Mutating a minibinder against ribosome-binding factor A

The target is ribosome-binding factor A from Terriglobia.

Target sequence: MDHRTERISEAIREEIGELIEYEMSDPRIDGVVVTDVQVAPDKRRAIVRIAVTTSPDAKPALAALEHGKSYLKRELAKRLDMYRIPDLHFEADSTAMLGDRLPHLLRRIKKGRPRDAETDASKKAVE

Starting binder sequence: SEYLEREIERNSQEKEILHRQFHAVKAAAGQFSPGELAARLEAIQAQVRAVMAEIRRLRRALLQ

The predicted pose of the binder on its target:
């Protein structure tokens, strides 16, 4: 991945995090943390990975983010001063929800321990 | 450049401190009148907006 694509990915991650934290009121996104953004090399698609600290099930949060996708793209265009924003695709970060990263991310957002948010096999069974 | 990346990181750390302050005020909301709560939260958000504006400026320079 070239440096420009990495820099755009980080910018999108940070701006989506701010929008979720301060600008979106949908209760389904409560406790959502953006853990990673990968912009494709052609810059046409971006995968946005999330962890949910308040629930073991990420599906409601993913649905809310998909519902708000047009809003997020418009805000990204304004905040990043970019003519073309990659198409956003949201998915659960299963590694972050099951692994060591979630406690570290929670300390950043001051959201104590996730409720039963150590995601277990139930998410994998839904795949 | 490495300088711009370090400056972005410093501003991001300041932003995380402000996020923690925002949530601390929300957690202590019962200690404020509704007007005082709103004013304190708005003051922190204004600082977050200023830090994010600086991060955006630095990122534009990095992407040139």
């Amino acid at each position: 991945m070239d440096h420009r694509t990495e820099r755009i990915s980080e910018a999108i991650r940070e701006e989506i995090g701010e929008l979720i934290e301060y600008e979106m009121s949908d209760p389904r996104i409560d406790g959502v943390v953006v853990t990673d953004v990968q912009v494709a090399p052609d810059k046409r698609r971006a995968i946005v990975r999330i962890a949910v600290t308040t629930s073991p099930d990420a599906k409601p949060a993913l649905a809310a983010l998909e519902h708000g996708k047009s809003y997020l793209k418009r805000e990204l265009a304004k905040r990043l001063d970019m003519y073309r924003i990659p198409d956003l695709h949201f998915e659960a970060d299963s590694t972050a929800m099951l692994g060591d990263r979630l406690p570290h991310l929670l300390r950043r957002i001051k959201k104590g321990r996730p409720r039963d948010a150590e995601t277990d096999a139930s998410k994998k069974a839904v795949e | 450049s490495e300088y711009l990346e370090r400056e972005i990181e410093r501003n991001s750390q300041e932003k995380e401190i402000l996020h923690r302050q925002f949530h601390a005020v929300k957690a202590a909301a019962g200690q404020f009148s509704p007007g005082e709560l709103a004013a304190r939260l708005e003051a922190i958000q204004a600082q977050v907006r200023a830090v994010m504006a600086e991060i955006r400026r630095l990122r534009r320079a990095l992407l040139q």

All structures and binding effects described here are predicted by computation, and none has been measured.

Trial 1. Problem: Does M52Q, in the binder's second helix, reduce predicted binding? Solution: Yes, it reduces it sharply. M52 rests against the target's E14 and E18, and with glutamine the binder has no reliable placement. The starting design may depend on methionine's nonpolar contact with those side chains, and it remains the current lead.

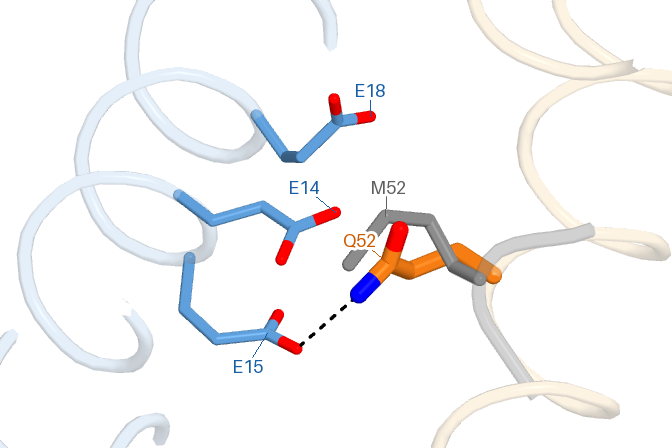
M52Q beside target E14, E15 and E18, with the old side chain gray, the new one orange and target residues blue. In every panel, a dashed line is a polar contact in that particular model; the text goes by what most predictions agree on, which may be fewer bonds.

Trial 2. Problem: How should E5R, in the first helix, rank against the current lead in predicted binding? Solution: Far below it. Binder E5 forms a salt bridge with target R7, and the variant cannot be docked with confidence. Replacing an attraction with two facing positive charges is a likely cause.

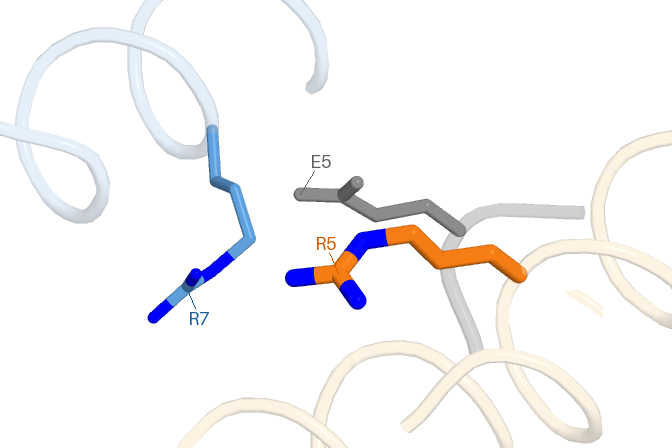
E5R and target R7.

Trial 3. Problem: Would E5Y with K15R, both in the first helix, hurt how the binder sticks? Solution: Yes, the pair is predicted to hurt. Y5 gives up the bridge to target R7 and finds no lasting partner. Binder K15 bridges target E14 and E18, whereas arginine engages only E18, and binder R59 stops lying against E14. Either mutation could be responsible.

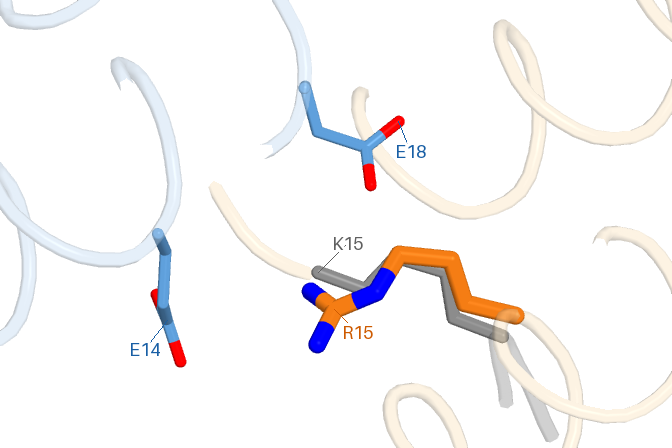
K15R with target E14 and E18.

Trial 4. Problem: Does E5W strengthen predicted binding? Solution: No, binding gets weaker. Tryptophan leans against target R7, as aromatic rings often do with arginine, but cannot form a salt bridge. The binder shifts, and its K15 loses close packing with target E14. The ring's contact apparently does not repay these losses.

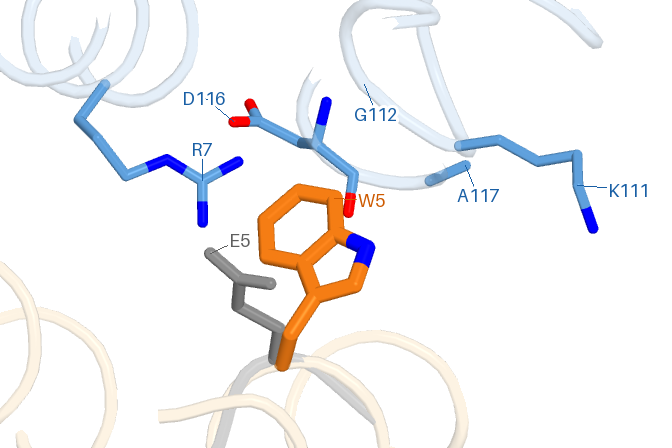
E5W with target R7, K111, G112, D116 and A117, the old binder overlaid on the new pose.

Trial 5. Problem: Does R60M, in the second helix, reduce predicted binding? Solution: Yes, it reduces it. Binder R60 only grazes target R79, yet the methionine variant has no dependable docking position. So faint a contact does not explain the loss.

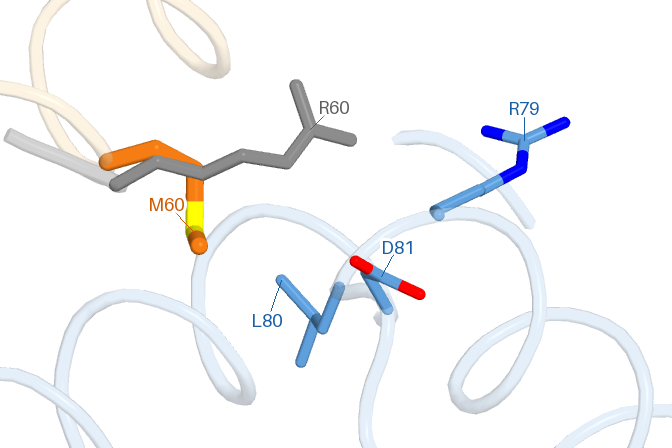
R60M near target R79, L80 and D81.

Trial 6. Problem: Where should L63Y, near the binder's C-terminus, rank in predicted binding? Solution: Below the current lead. Like leucine, tyrosine lies against target R7, but the binder moves. Its Q45 gains a hydrogen bond to the backbone of target Y22, and its R49 a salt bridge to E23. Meanwhile binder E5 loses its bridge to R7, S12 its hydrogen bond to E14, and K15 its packing against E14. The trade seems unfavorable here, and the starting design stays the current lead.

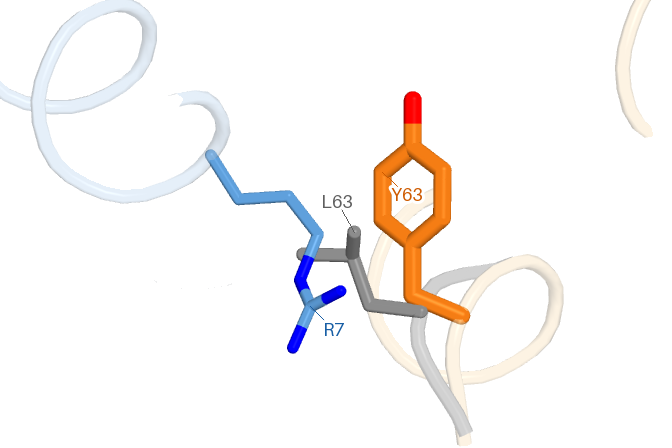
L63Y and target R7, the old binder overlaid on the new pose.

Trial 7. Problem: Would E5Y with H19R, both in the first helix, hurt binding? Solution: No, the pair is predicted to help. Y5 again has no lasting partner. Binder H19 hydrogen-bonds to target E18 and touches Y22, while R19 lies against E21, an acidic neighbor suited to its charge. The binder shifts, and its Q45 and R49 reach the target's Y22 backbone and E23, as in trial 6. Binder S12 loses its bond to E14, and K15 and R59 lose packing with E14 and A11, respectively. H19R is a plausible driver, but it is not tested alone. Both mutations enter the current lead.

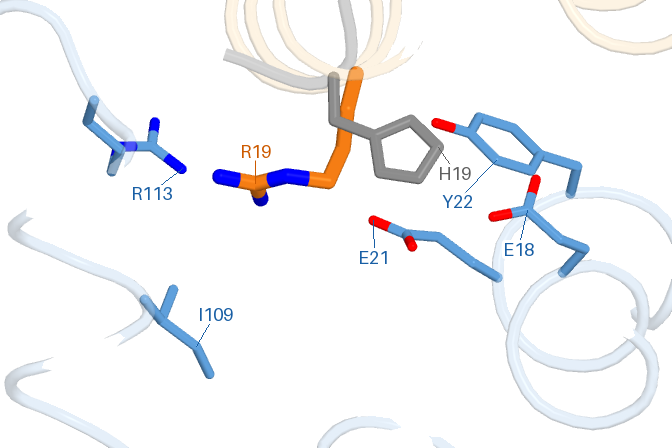
H19R among target E18, E21, Y22, I109 and R113.

Trial 8. Problem: Does M52Q, made on this new lead, strengthen predicted binding? Solution: Yes, it strengthens it. Methionine only rests against target E14 and E18, whereas glutamine hydrogen-bonds to E14 and E15 and nestles against E15 and E18. The binder shifts again, bringing its R56 against E15. The same mutation fares badly in trial 1, so the pose adopted in trial 7 may be what lets the amide reach these carboxylates. M52Q is carried forward.

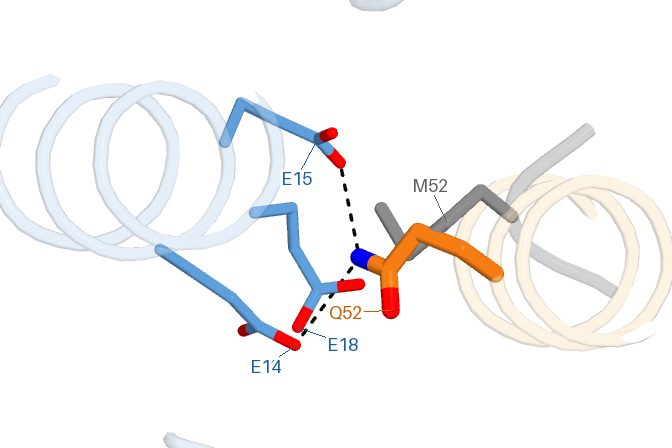
M52Q with target E14, E15 and E18.

Trial 9. Problem: Does R49W, in the second helix, reduce predicted binding? Solution: Yes, severely. Binder R49 forms a salt bridge with target E23, and with tryptophan no convincing complex emerges. A bulky neutral ring probably cannot replace that charge pairing.

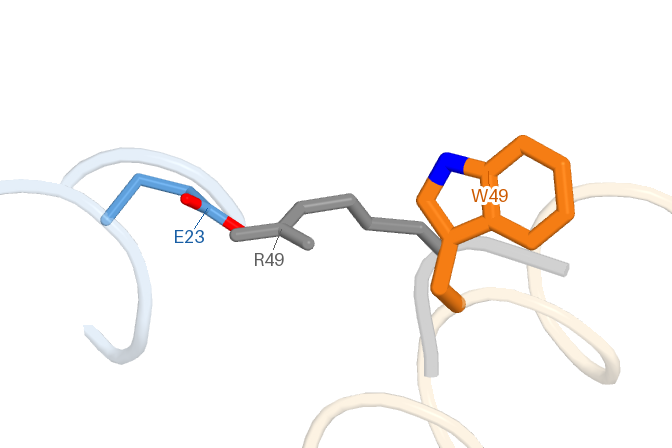
R49W and target E23.

Trial 10. Problem: How should E16D with R56I, one in each helix, rank in predicted binding? Solution: Far below the current lead. Binder E16 merely brushes target K110. Binder R56 bridges E15 and, despite their shared charge, lies against target R79 and hydrogen-bonds to its backbone. The variant's placement is uncertain. Losing R56 looks the more costly, though the pair does not isolate it.

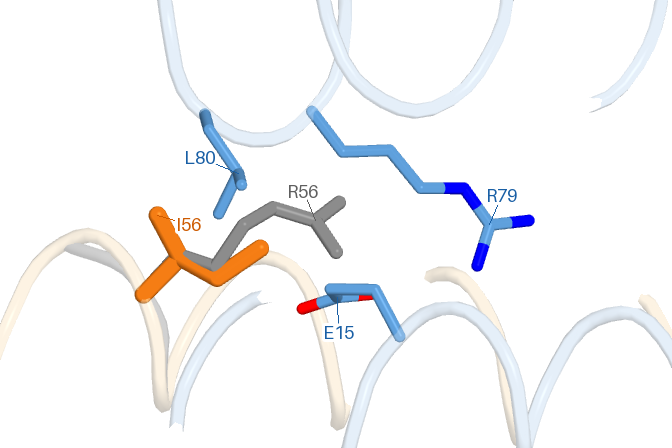
R56I with target E15, R79 and L80, the variant overlaid on the earlier design's pose.

Trial 11. Problem: Would F22D, in the binder's first helix, hurt binding? Solution: Yes, it is predicted to hurt badly. Binder F22 sits against the target's Y22, and the aspartate variant has no well-defined bound position. The mutation removes an aromatic surface and puts negative charge near an acidic stretch of the target, and both may matter.

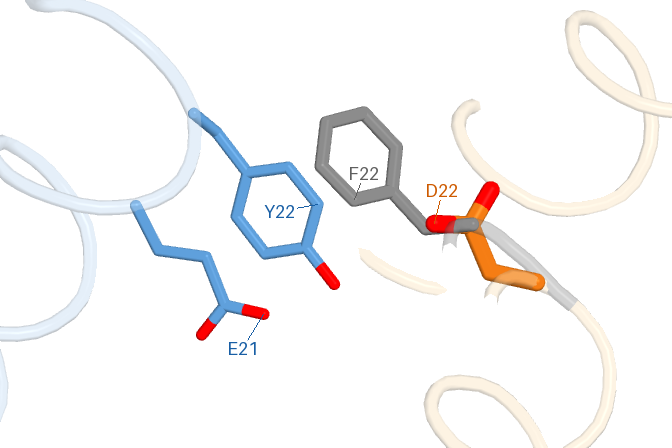
Binder F22D beside target E21 and Y22.

Trial 12. Problem: Does K15P with L62Y, one in each helix, strengthen predicted binding? Solution: No, binding gets much weaker. Binder K15 bridges target E14 and E18, while L62 has no persistent contact in the current lead. The variant cannot be placed reliably. Proline removes the charge and tends to break helices, making it the likelier cause, though L62Y may contribute.

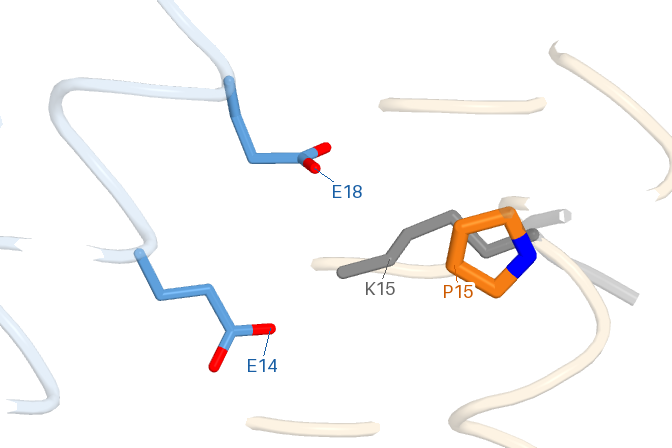
K15P with target E14 and E18, the variant overlaid on the earlier design's pose.

Trial 13. Problem: Does Q45R, in the second helix, reduce predicted binding? Solution: No, it increases it. Like glutamine, arginine lies against target Y22 and hydrogen-bonds to its backbone, although the binder shifts. These contacts alone do not explain the gain, but extra positive charge may suit the acidic surroundings. Q45R joins the current lead.

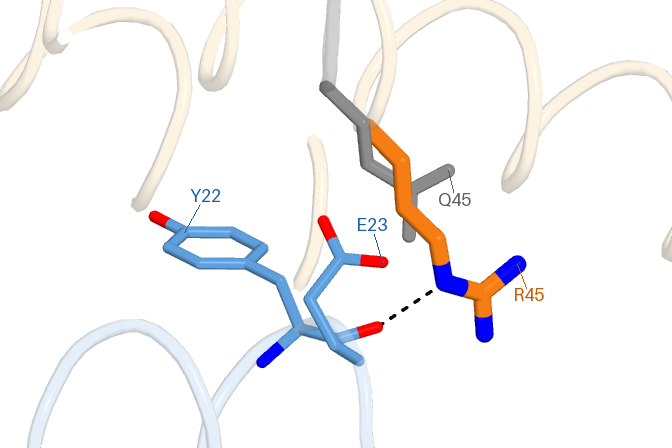
Q45R with target Y22 and E23.

Trial 14. Problem: Where should K15M with F22L, both in the first helix, rank in predicted binding? Solution: Far below the current lead. Methionine gives up the bridges to target E14 and E18 and settles against Y22, which leucine also touches. In the shifted pose, binder R45 trades packing against Y22 for a hydrogen bond to target S25, and binder Q52 bonds to E18 instead of E15. The lost charge probably matters, but the smaller side chain at position 22 may too.

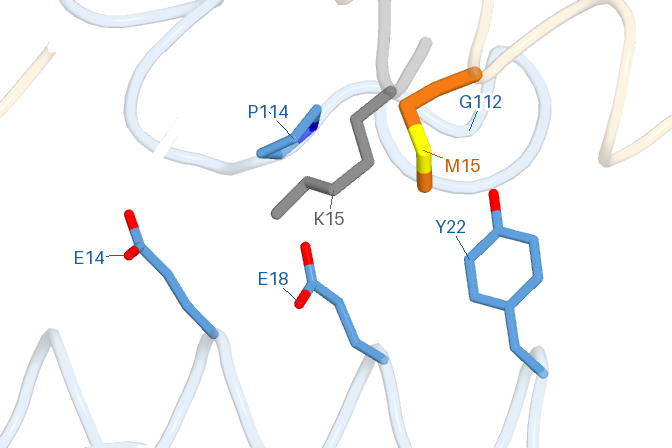
K15M with target E14, E18, Y22, G112 and P114.

Trial 15. Problem: Would R19V with H23A, both in the first helix, hurt binding? Solution: Yes, a large loss is predicted. In the current lead, binder R19 bridges target E21 and lies against Y22 and the like-charged K110, while binder H23 hydrogen-bonds to E21. The variant has no trustworthy pose. Neither small nonpolar replacement can bond to E21, which may explain their joint effect.

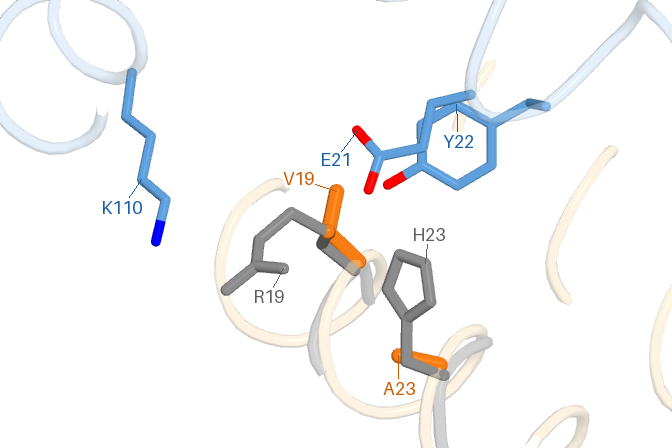
R19V and H23A with target E21, Y22 and K110, the variant overlaid on the earlier design's pose.

Trial 16. Problem: Does R19E with R49A, one in each helix, strengthen predicted binding? Solution: No, binding falls steeply. The binder's arginines bridge target E21 and E23, respectively, and without them its position is unresolved. Glutamate could attract target K110 but would probably repel E21, and alanine offers E23 no charge. Their shares of the loss cannot be separated.

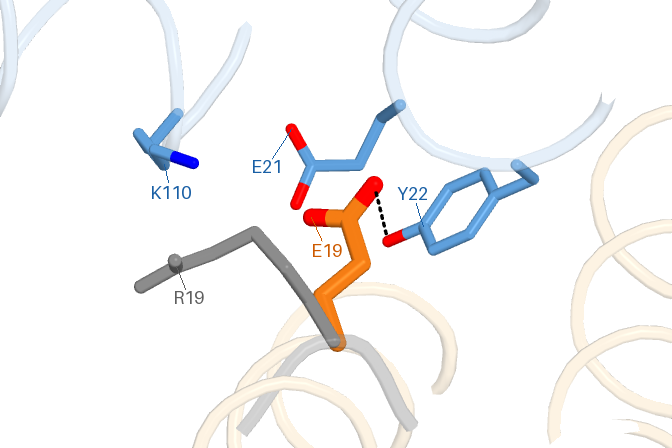
R19E with target E21, Y22 and K110.

Trial 17. Problem: Does K15H, in the first helix, reduce predicted binding? Solution: Yes, greatly. Histidine hydrogen-bonds to target Y22 instead of bridging E14 and E18. The binder moves, and its R45 and R56 gain bridges to E23 and E18, but R45 loses packing with Y22 and binder Q52 lets go of E15. This single mutation suggests that a shorter, mostly neutral ring cannot do lysine's job between the glutamates.

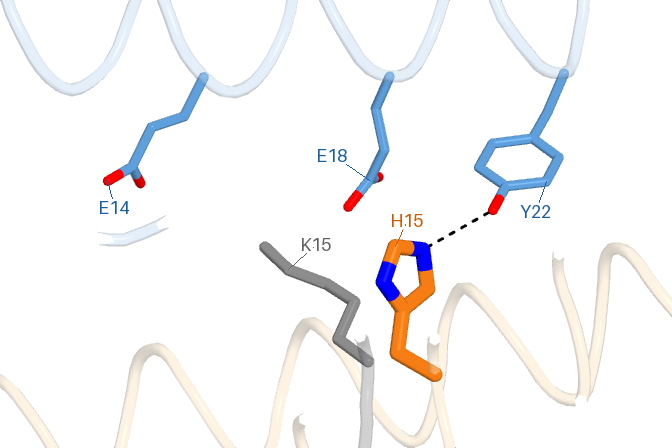
K15H with target E14, E18 and Y22.

Trial 18. Problem: How should R60I, in the second helix, rank in predicted binding? Solution: Level with the current lead. Binder R60 only skims target R79, L80 and D81, and isoleucine makes no lasting contact as the pose shifts. The position seems peripheral in this design, although R60M does hurt the starting one. R60I is not carried forward.

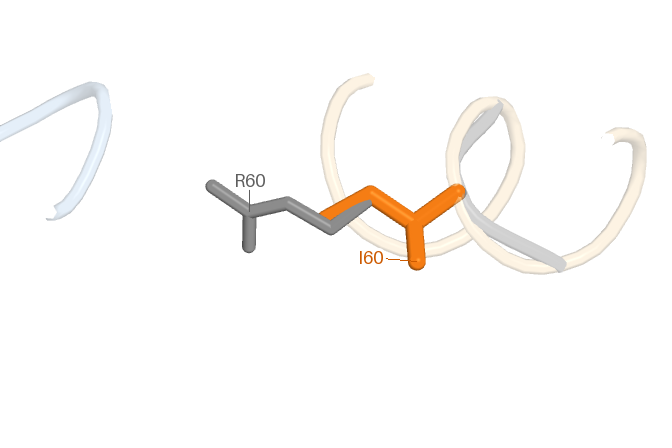
R60I with the old binder overlaid on the new pose and no target residue near enough to draw.

Trial 19. Problem: Would K15M with R56I, one in each helix, hurt binding? Solution: Yes, it is predicted to hurt a great deal. Binder K15 bridges target E14 and E18, binder R56 bridges E15, and the variant yields no credible arrangement. Removing both positive charges from this acidic patch is the likely reason, though neither mutation is tested alone.

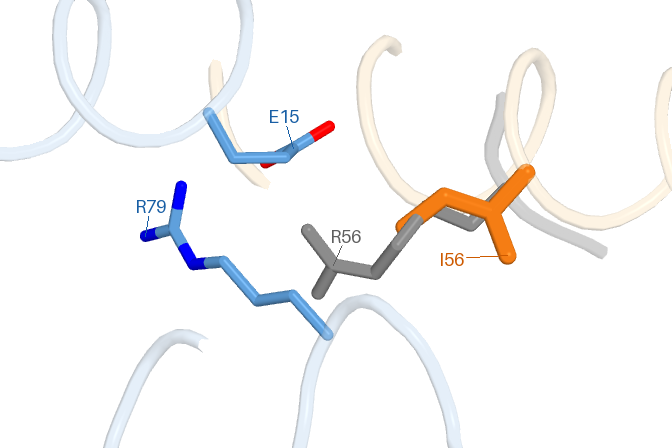
R56I with target E15 and R79.

The best design overall comes from trial 13 and carries E5Y, H19R, Q45R and M52Q. It is predicted to bind far better than the starting design, with a confidently modelled interface.

Final binder sequence: SEYLYREIERNSQEKEILRRQFHAVKAAAGQFSPGELAARLEAIRAQVRAVQAEIRRLRRALLQ

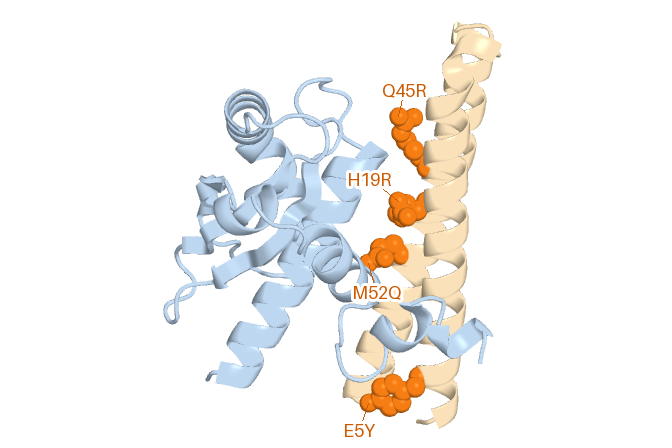
The final complex, with the target pale blue, the binder pale orange and the side chains that differ from the start as orange spheres.

What does this target want from a binder? The predictions favor long, positively charged side chains along its acidic helical surface: binder K15 for target E14 and E18, R19 for E21, R49 for E23, R56 for E15 and R59 for E14. Lysine is preferred at position 15, where every variant tried fares worse, even the one with arginine, though only histidine is tested alone. Hydrogen-bond donors complete the surface, with binder H23 meeting E21 and Q52 meeting E15. Glutamine at 52 is favored only once E5Y and H19R are present.

Around target Y22, the predictions favor an aromatic ring at binder position 22 and arginine at 45, with binder V48 adding nonpolar contact. The roles of V48 and R59 rest on modelled contacts alone, since neither is mutated.

The predictions argue against stripping positive charge from the central binder positions, placing acids near target E21 and Y22, setting arginine opposite target R7, or putting proline in the contacting helix. Adding aromatic bulk beside R7 also brings no predicted benefit on its own.